# Designing a minibinder for Nocardia RNA polymerase subunit beta

The binder covers an exposed strand edge and a neighboring patch of proline-rich loops and hydrophobic side chains. This surface belongs to DNA-directed RNA polymerase subunit beta from Nocardia, and the sequence may represent just one domain.

Target: MQVWPGGHIVAKANGYAAFTMPTSLGIRVKAELKTRGVAWGPIVAHLRANRWTFLVAWDPGLDTGATLDAELMRANVTLLRDGGGGEIAFPSPAPSSVHREWVVNPNSSYRPPAAAVLAAIRHCEHDERRSSW

Starting binder, 78 residues: MKIEVVDGSFDMDDPELLEKIMEQVKNVIKIFPGQELTITVFFKNQSIKVHVTKSGVIKFNLNKKYADIVFDVMKDLQ

A model of the two together, with the target as the first chain:
Amino acid sequence: MQVWPGGHIVAKANGYAAFTMPTSLGIRVKAELKTRGVAWGPIVAHLRANRWTFLVAWDPGLDTGATLDAELMRANVTLLRDGGGGEIAFPSPAPSSVHREWVVNPNSSYRPPAAAVLAAIRHCEHDERRSSW
Amino acid sequence: MKIEVVDGSFDMDDPELLEKIMEQVKNVIKIFPGQELTITVFFKNQSIKVHVTKSGVIKFNLNKKYADIVFDVMKDLQ
Repeated sequence: MQVWPGGHIVAKANGYAAFTMPTSLGIRVKAELKTRGVAWGPIVAHLRANRWTFLVAWDPGLDTGATLDAELMRANVTLLRDGGGGEIAFPSPAPSSVHREWVVNPNSSYRPPAAAVLAAIRHCEHDERRSSW
Repeated sequence: MKIEVVDGSFDMDDPELLEKIMEQVKNVIKIFPGQELTITVFFKNQSIKVHVTKSGVIKFNLNKKYADIVFDVMKDLQ
């Protein structure tokens, strides 16, 4: 269960999806999306938790079975699925909300496909394992 | 979209900050077009409830004296 304390903006929607991941992975995924020519959607940094949330467009064809859940867990990635009842906390200009900020500001309804962000996550996790060799 | 302001208890002594907060609420609404949303804005020990229905009604629950700020910020959604 996610808890969003303090002065911030919390949204609950029926048709959103998001990947939340450690900041270090998020930085690499953001760069990989650019390498792949995938425009960034909104990205929120949760500074106290040291995590980034990537907002994505849900692809009805994306397989979300238990194998995917296990893969994401190994990478410390949380997937907020369409219809899962999850909440996302957003930055607020209120002074008490300085612990959350936009890495990429929203300026439209554009969100990258969930599959594209997942592919970037997979690439970065594979590349990390190879670099430790 | 249709903007409605429902009188509530939320009050603050900084209408310029409230305007900035409402701009961020607008940005969140625009991320999810056509979706039902429940947005809660926290400030100190108070909150504003914002409900977006599938039919495109956006209801703001705050002190009615701020209705003009809400309408001004949200006018380009209508």

The binder's second strand pairs with target H8, V10 and K12 through backbone hydrogen bonds, while its first helix lies against target F90, P93, W102 and P106. All structures and outcomes here are computed, not measured. Each mutant is compared with the working design, the best so far. Changes always refer to binder residues.

## 1. L17R/P33E/Q35R/F42E

Helix residue L17 rests on target P93 and A94, loop residues P33 and Q35 on target S109 and G15, and strand residue F42 on target H8 and V10.

The mutant ranks worse. E42 keeps the backbone pairing but loses the ring's packing, R17 only grazes the target, and R35 sits near the like-charged target R111. Any of these could contribute.

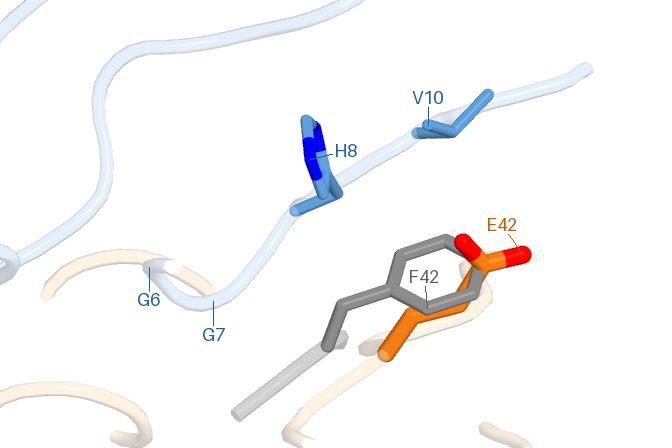
F42E near target H8 and V10, with the old side chain gray, the new one orange and target residues blue. Only one of the repeated predictions is pictured each time, with dashes for its possible hydrogen bonds; some don't hold up in repeat predictions, and the text doesn't count them.

## 2. L37V/I39E

On the pairing strand, L37 contacts target A13 and I39 contacts target A11.

This is a far poorer predicted binder. V37 hardly reaches A13. E39 still meets A11, but placing a carboxylate against a methyl group probably costs hydration without supplying a charged partner.

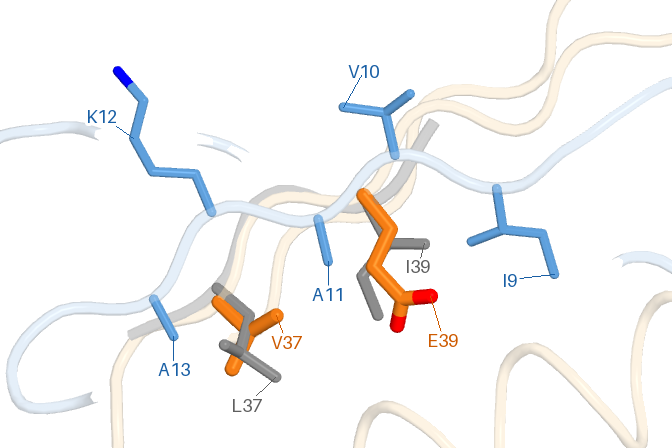
L37V/I39E beside target A11, K12 and A13.

## 3. T38D/F43Y

T38 pairs with the backbone of target K12, and F43 lies against target A94.

The mutant ranks better and becomes the working design. Both contacts persist, so they do not explain the gain. Aspartate may suit the nearby positive K12, although no salt bridge appears.

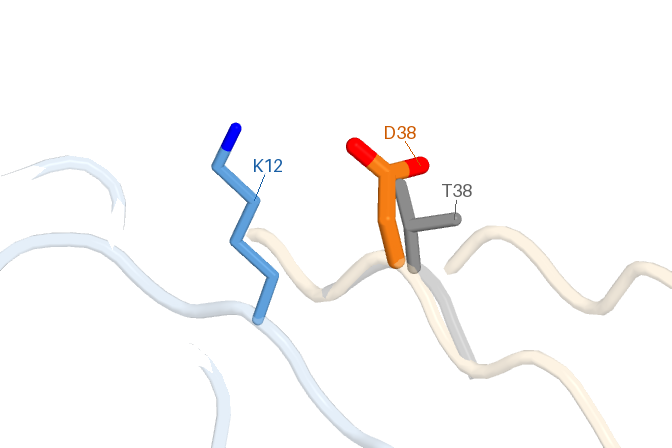
T38D beside target K12.

## 4. V28F/Q35N

Helix residue V28 packs against target F90, while Q35 now only brushes target A13 to Y16 and R111.

The pair is predicted to destabilize the complex greatly. F28 reaches target A11 as well as F90, and N35 hydrogen-bonds to the target G15 backbone. However, binder L17, I31 and F32 each lose packing, suggesting that the bulky ring displaces the helix.

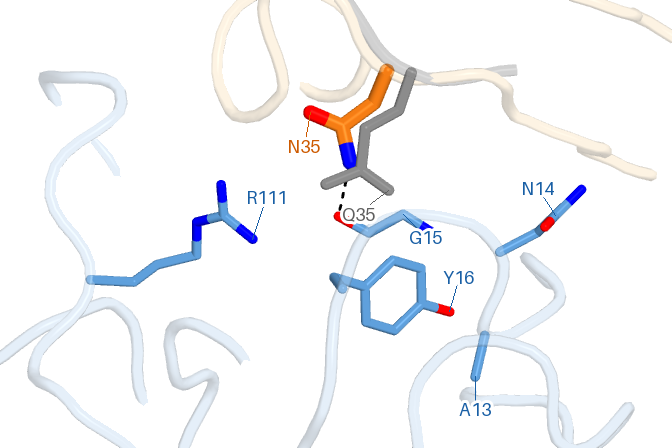
Q35N near target N14, G15 and R111.

## 5. L17A/K30G/Q35E

L17 covers target P93 and A94, helix residue K30 grazes target S108 and S109, and Q35 skims the loop around target G15.

The result is a poorer predicted binder. E35 hydrogen-bonds to the G15 backbone, but A17 has no steady contact. Lost nonpolar packing, or glycine loosening the helix, may outweigh the new bond.

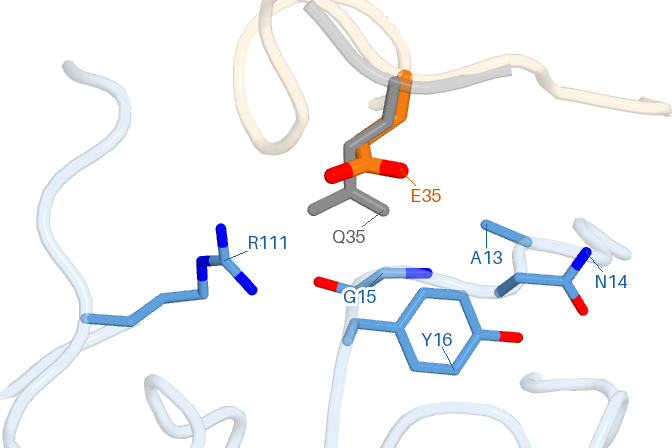
Q35E near target G15, Y16 and R111.

## 6. I31L/Q35P/F42L/K44Y

Helix residue I31 meets target L55 and P106, and F42 covers target H8 and V10. Q35 and K44 make only glancing contacts.

This mutant ranks far worse. Y44 gains target W4 and P5, but L31 loses L55, P35 loses contact, and L42 keeps only backbone bonds. Binder L37 and I39 also lose their packing, so the strand may sit less snugly.

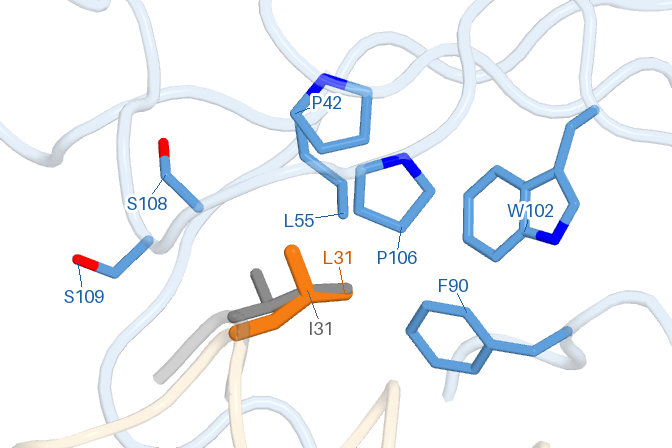
I31L among target L55, F90 and P106.

## 7. L17V/L37M/I39L/F42K

L17 touches target P93 and A94, while L37, I39 and F42 line the target strand at A13, A11, and H8 and V10, respectively.

Predicted binding is far poorer, and no reliable bound arrangement emerges. Reshaping so much nonpolar packing at once may be too disruptive, but no single change can be blamed.

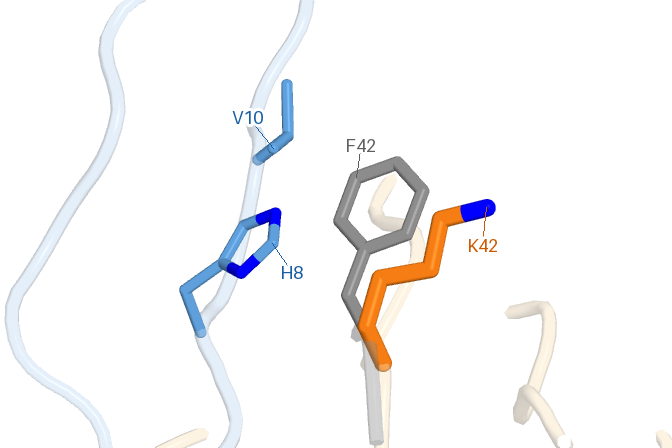
F42K beside target H8 and V10.

## 8. L17M/V28K/L37I

L17 sits on target P93 and A94, V28 on target F90, and L37 on target A13.

The mutant ranks far worse, with its placement too uncertain to read contacts. Burying lysine's charge against F90 is a plausible cause.

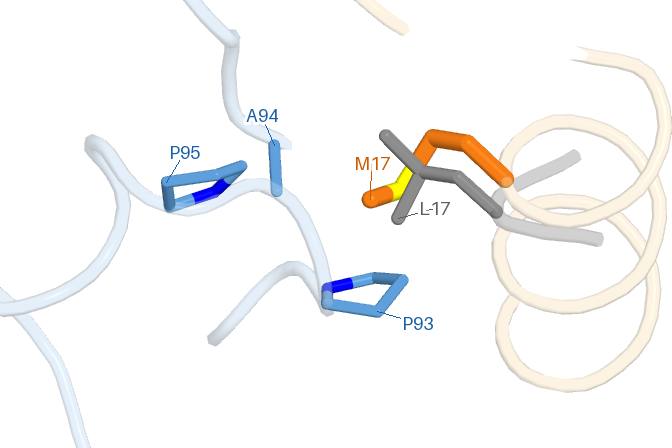
L17M near target P93, A94 and P95.

## 9. Q24I/V41Y/F42N

Helix residue Q24 touches target P93 and hydrogen-bonds to target W102. V41 packs against target I9, and F42 against target H8 and V10.

These changes are predicted to destabilize the complex sharply. I24 adds packing but cannot make the W102 bond, and N42 retains only backbone pairing. Y41 reaches target G7 and may crowd the interface, since binder L17, I39 and Y43 lose contacts.

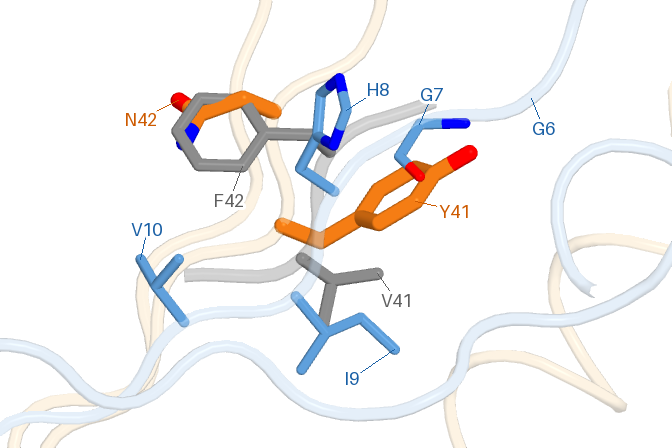
V41Y/F42N along target G7, H8, I9 and V10.

## 10. K20R/V28L/I31Y

Along the helix, K20 contacts target P93, V28 target F90, and I31 target L55 and P106.

The mutant is a much poorer predicted binder. R20 and L28 keep their partners, but Y31 trades L55 for target N107 and S108. Binder F32 and I39 also lose packing, perhaps because the larger side chains shift the helix.

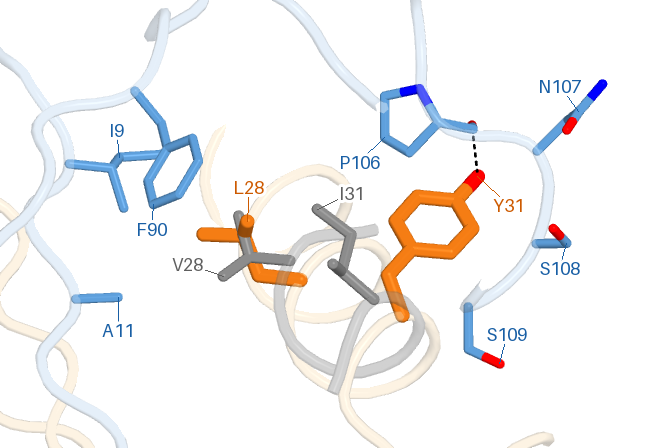
V28L/I31Y near target F90, P106 and S108.

## 11. E19R/N27L/V28I

In the helix, E19 has no steady target contact, N27 just reaches target P106, and V28 rests on target F90.

The combination is predicted to stabilize the complex and is carried forward. L27 packs against target W102 and P106, and I28 adds target I9, although binder F32 loses F90. R19 makes no steady contact. Better nonpolar coverage is the likely benefit, with isoleucine extending valine while keeping its branching near the backbone.

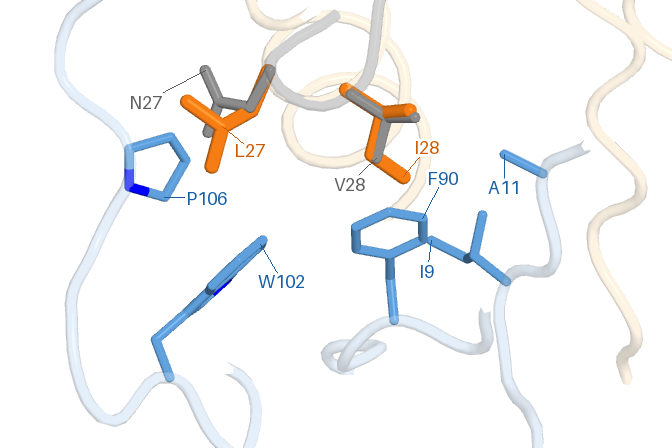
N27L/V28I among target I9, F90, W102 and P106.

## 12. I28M/K30R/E36L/N45H

I28 contacts target I9 and F90, and loop residue N45 contacts target W4. K30 grazes target S109, and E36 skims target K12 to N14.

The ranking is far worse. M28 loses I9, H45 loses W4, and R30 and L36 remain peripheral. Binder I31 and L37 also lose packing. Flexible methionine may support this region less well than isoleucine.

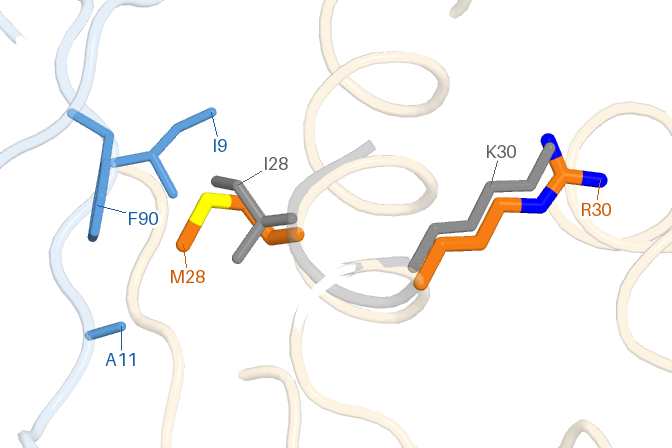
I28M/K30R, with target I9, A11 and F90.

## 13. I31K/V41I/F42I

I31 lies against target L55 and P106, V41 against target I9, and F42 against target H8 and V10.

This is a far poorer predicted binder, with no trustworthy pose. A charge at a nonpolar site and the missing ring at position 42 are both plausible causes.

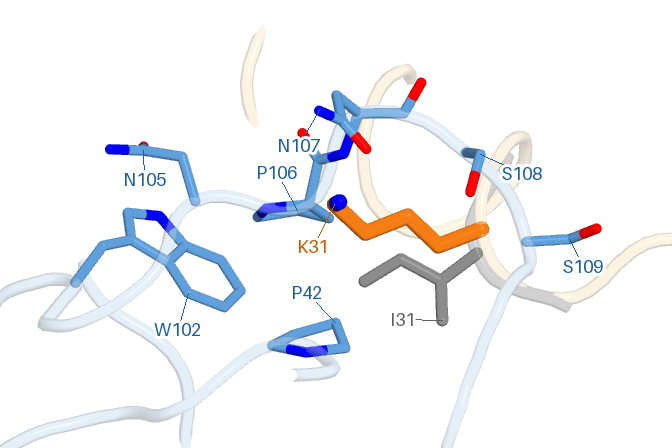
I31K laid onto the earlier design's pose, near target P42, W102 and P106.

## 14. I31L/L37V/D38S/K44L

I31 touches target L55 and P106, L37 touches target A13, D38 pairs with target K12, and K44 brushes target W4.

The mutant ranks about the same, so the working design stays. L31 packs against target P42, F90 and P106, though binder L27 loses P106. V37 and S38 preserve the strand contacts, and L44 stays peripheral. I31L and L37V are tolerable here, which suggests that accompanying changes mattered in mutants 6 and 2.

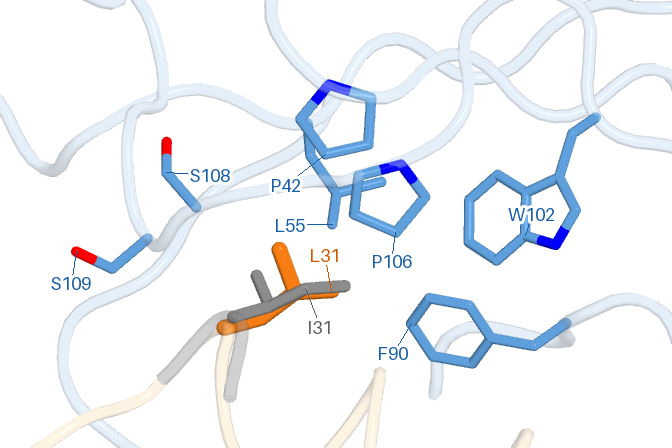
I31L near target P42, F90 and P106.

## 15. I21V/F32M/V41M

In the helix, I21 meets target P93, and F32 meets target Y16 and R111. V41 contacts target I9.

Together the changes are predicted to destabilize the complex. Each new residue keeps those partners, and M32 adds target G15, but binder I31 loses target L55 and L37 loses target A13. Methionine may be a poor substitute for a flat ring against tyrosine and arginine.

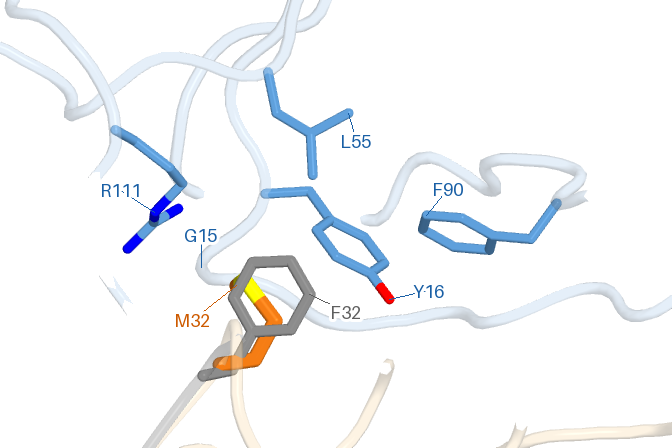
F32M near target G15, Y16 and R111.

## 16. I31E/D38E/K44L

I31 packs against target L55 and P106, D38 pairs with target K12, and K44 barely reaches target W4.

The mutant ranks worse. E38 keeps the pairing, and L44 grazes target P5. E31 forms a salt bridge with target R111 but loses L55, while binder F32 loses R111. The ion pair apparently fails to repay the lost packing.

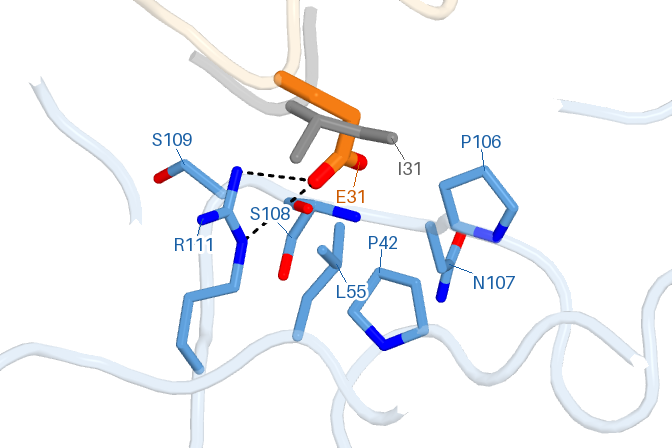
I31E among target L55, P106 and R111.

## 17. I3V/M12I/I21M/P33M

I3 and M12 have no steady target contacts. I21 rests on target P93, and P33 on target S109.

This better predicted binder becomes the working design. M21 keeps P93, M33 only grazes S109, and V3 and I12 remain off the interface. Binder Q24, I31 and F32 gain target I9, P42 and F90, respectively, while I28 loses target I9 and F42 loses target V10. The helix may settle more favorably, but no one change earns the credit.

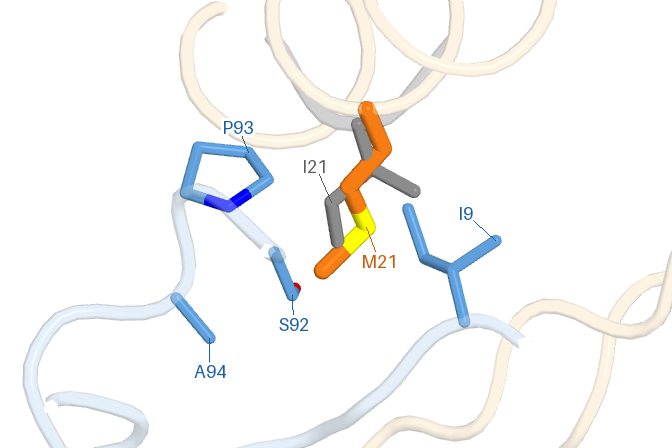
I21M near target I9, P93 and A94.

## What this target wants

The best design combines the changes of mutants 3, 11 and 17. It ranks far better than the start, with a confidently predicted interface.

Final binder: MKVEVVDGSFDIDDPELLRKMMEQVKLIIKIFMGQELDITVFYKNQSIKVHVTKSGVIKFNLNKKYADIVFDVMKDLQ

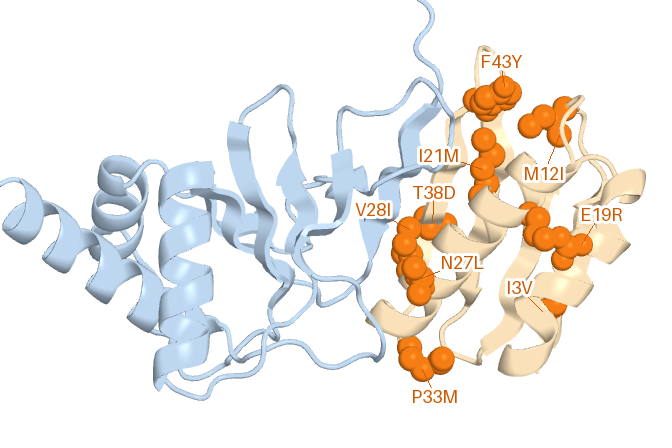
The final complex, with the target pale blue, the binder pale orange and side chains that differ from the start as orange spheres.

Because changes came in groups, preferences at single positions are inferences. The predictions favor a strand whose residues 38, 40 and 42 pair with the backbone of target K12, V10 and H8. Position 38 accepts small polar side chains. Its neighbors favor nonpolar ones: leucine or valine at 37, isoleucine at 39, valine at 41, and aromatic rings at 42 and 43.

On the helix, they favor L17 and M21 against target P93, Q24 bonding to target W102, and L27 against target P106. Position 28 suits valine or isoleucine against target F90, position 31 isoleucine or leucine near target P42 and P106, and position 32 phenylalanine beside target Y16 and R111. In the following loop, Q35 hydrogen-bonds to target N14 and R111.

The predictions discourage charges at 28, 31 or 39, large rings at 28, 31 or 41, replacing L17, Q35 or F42, and trading established nonpolar packing for an isolated polar bond.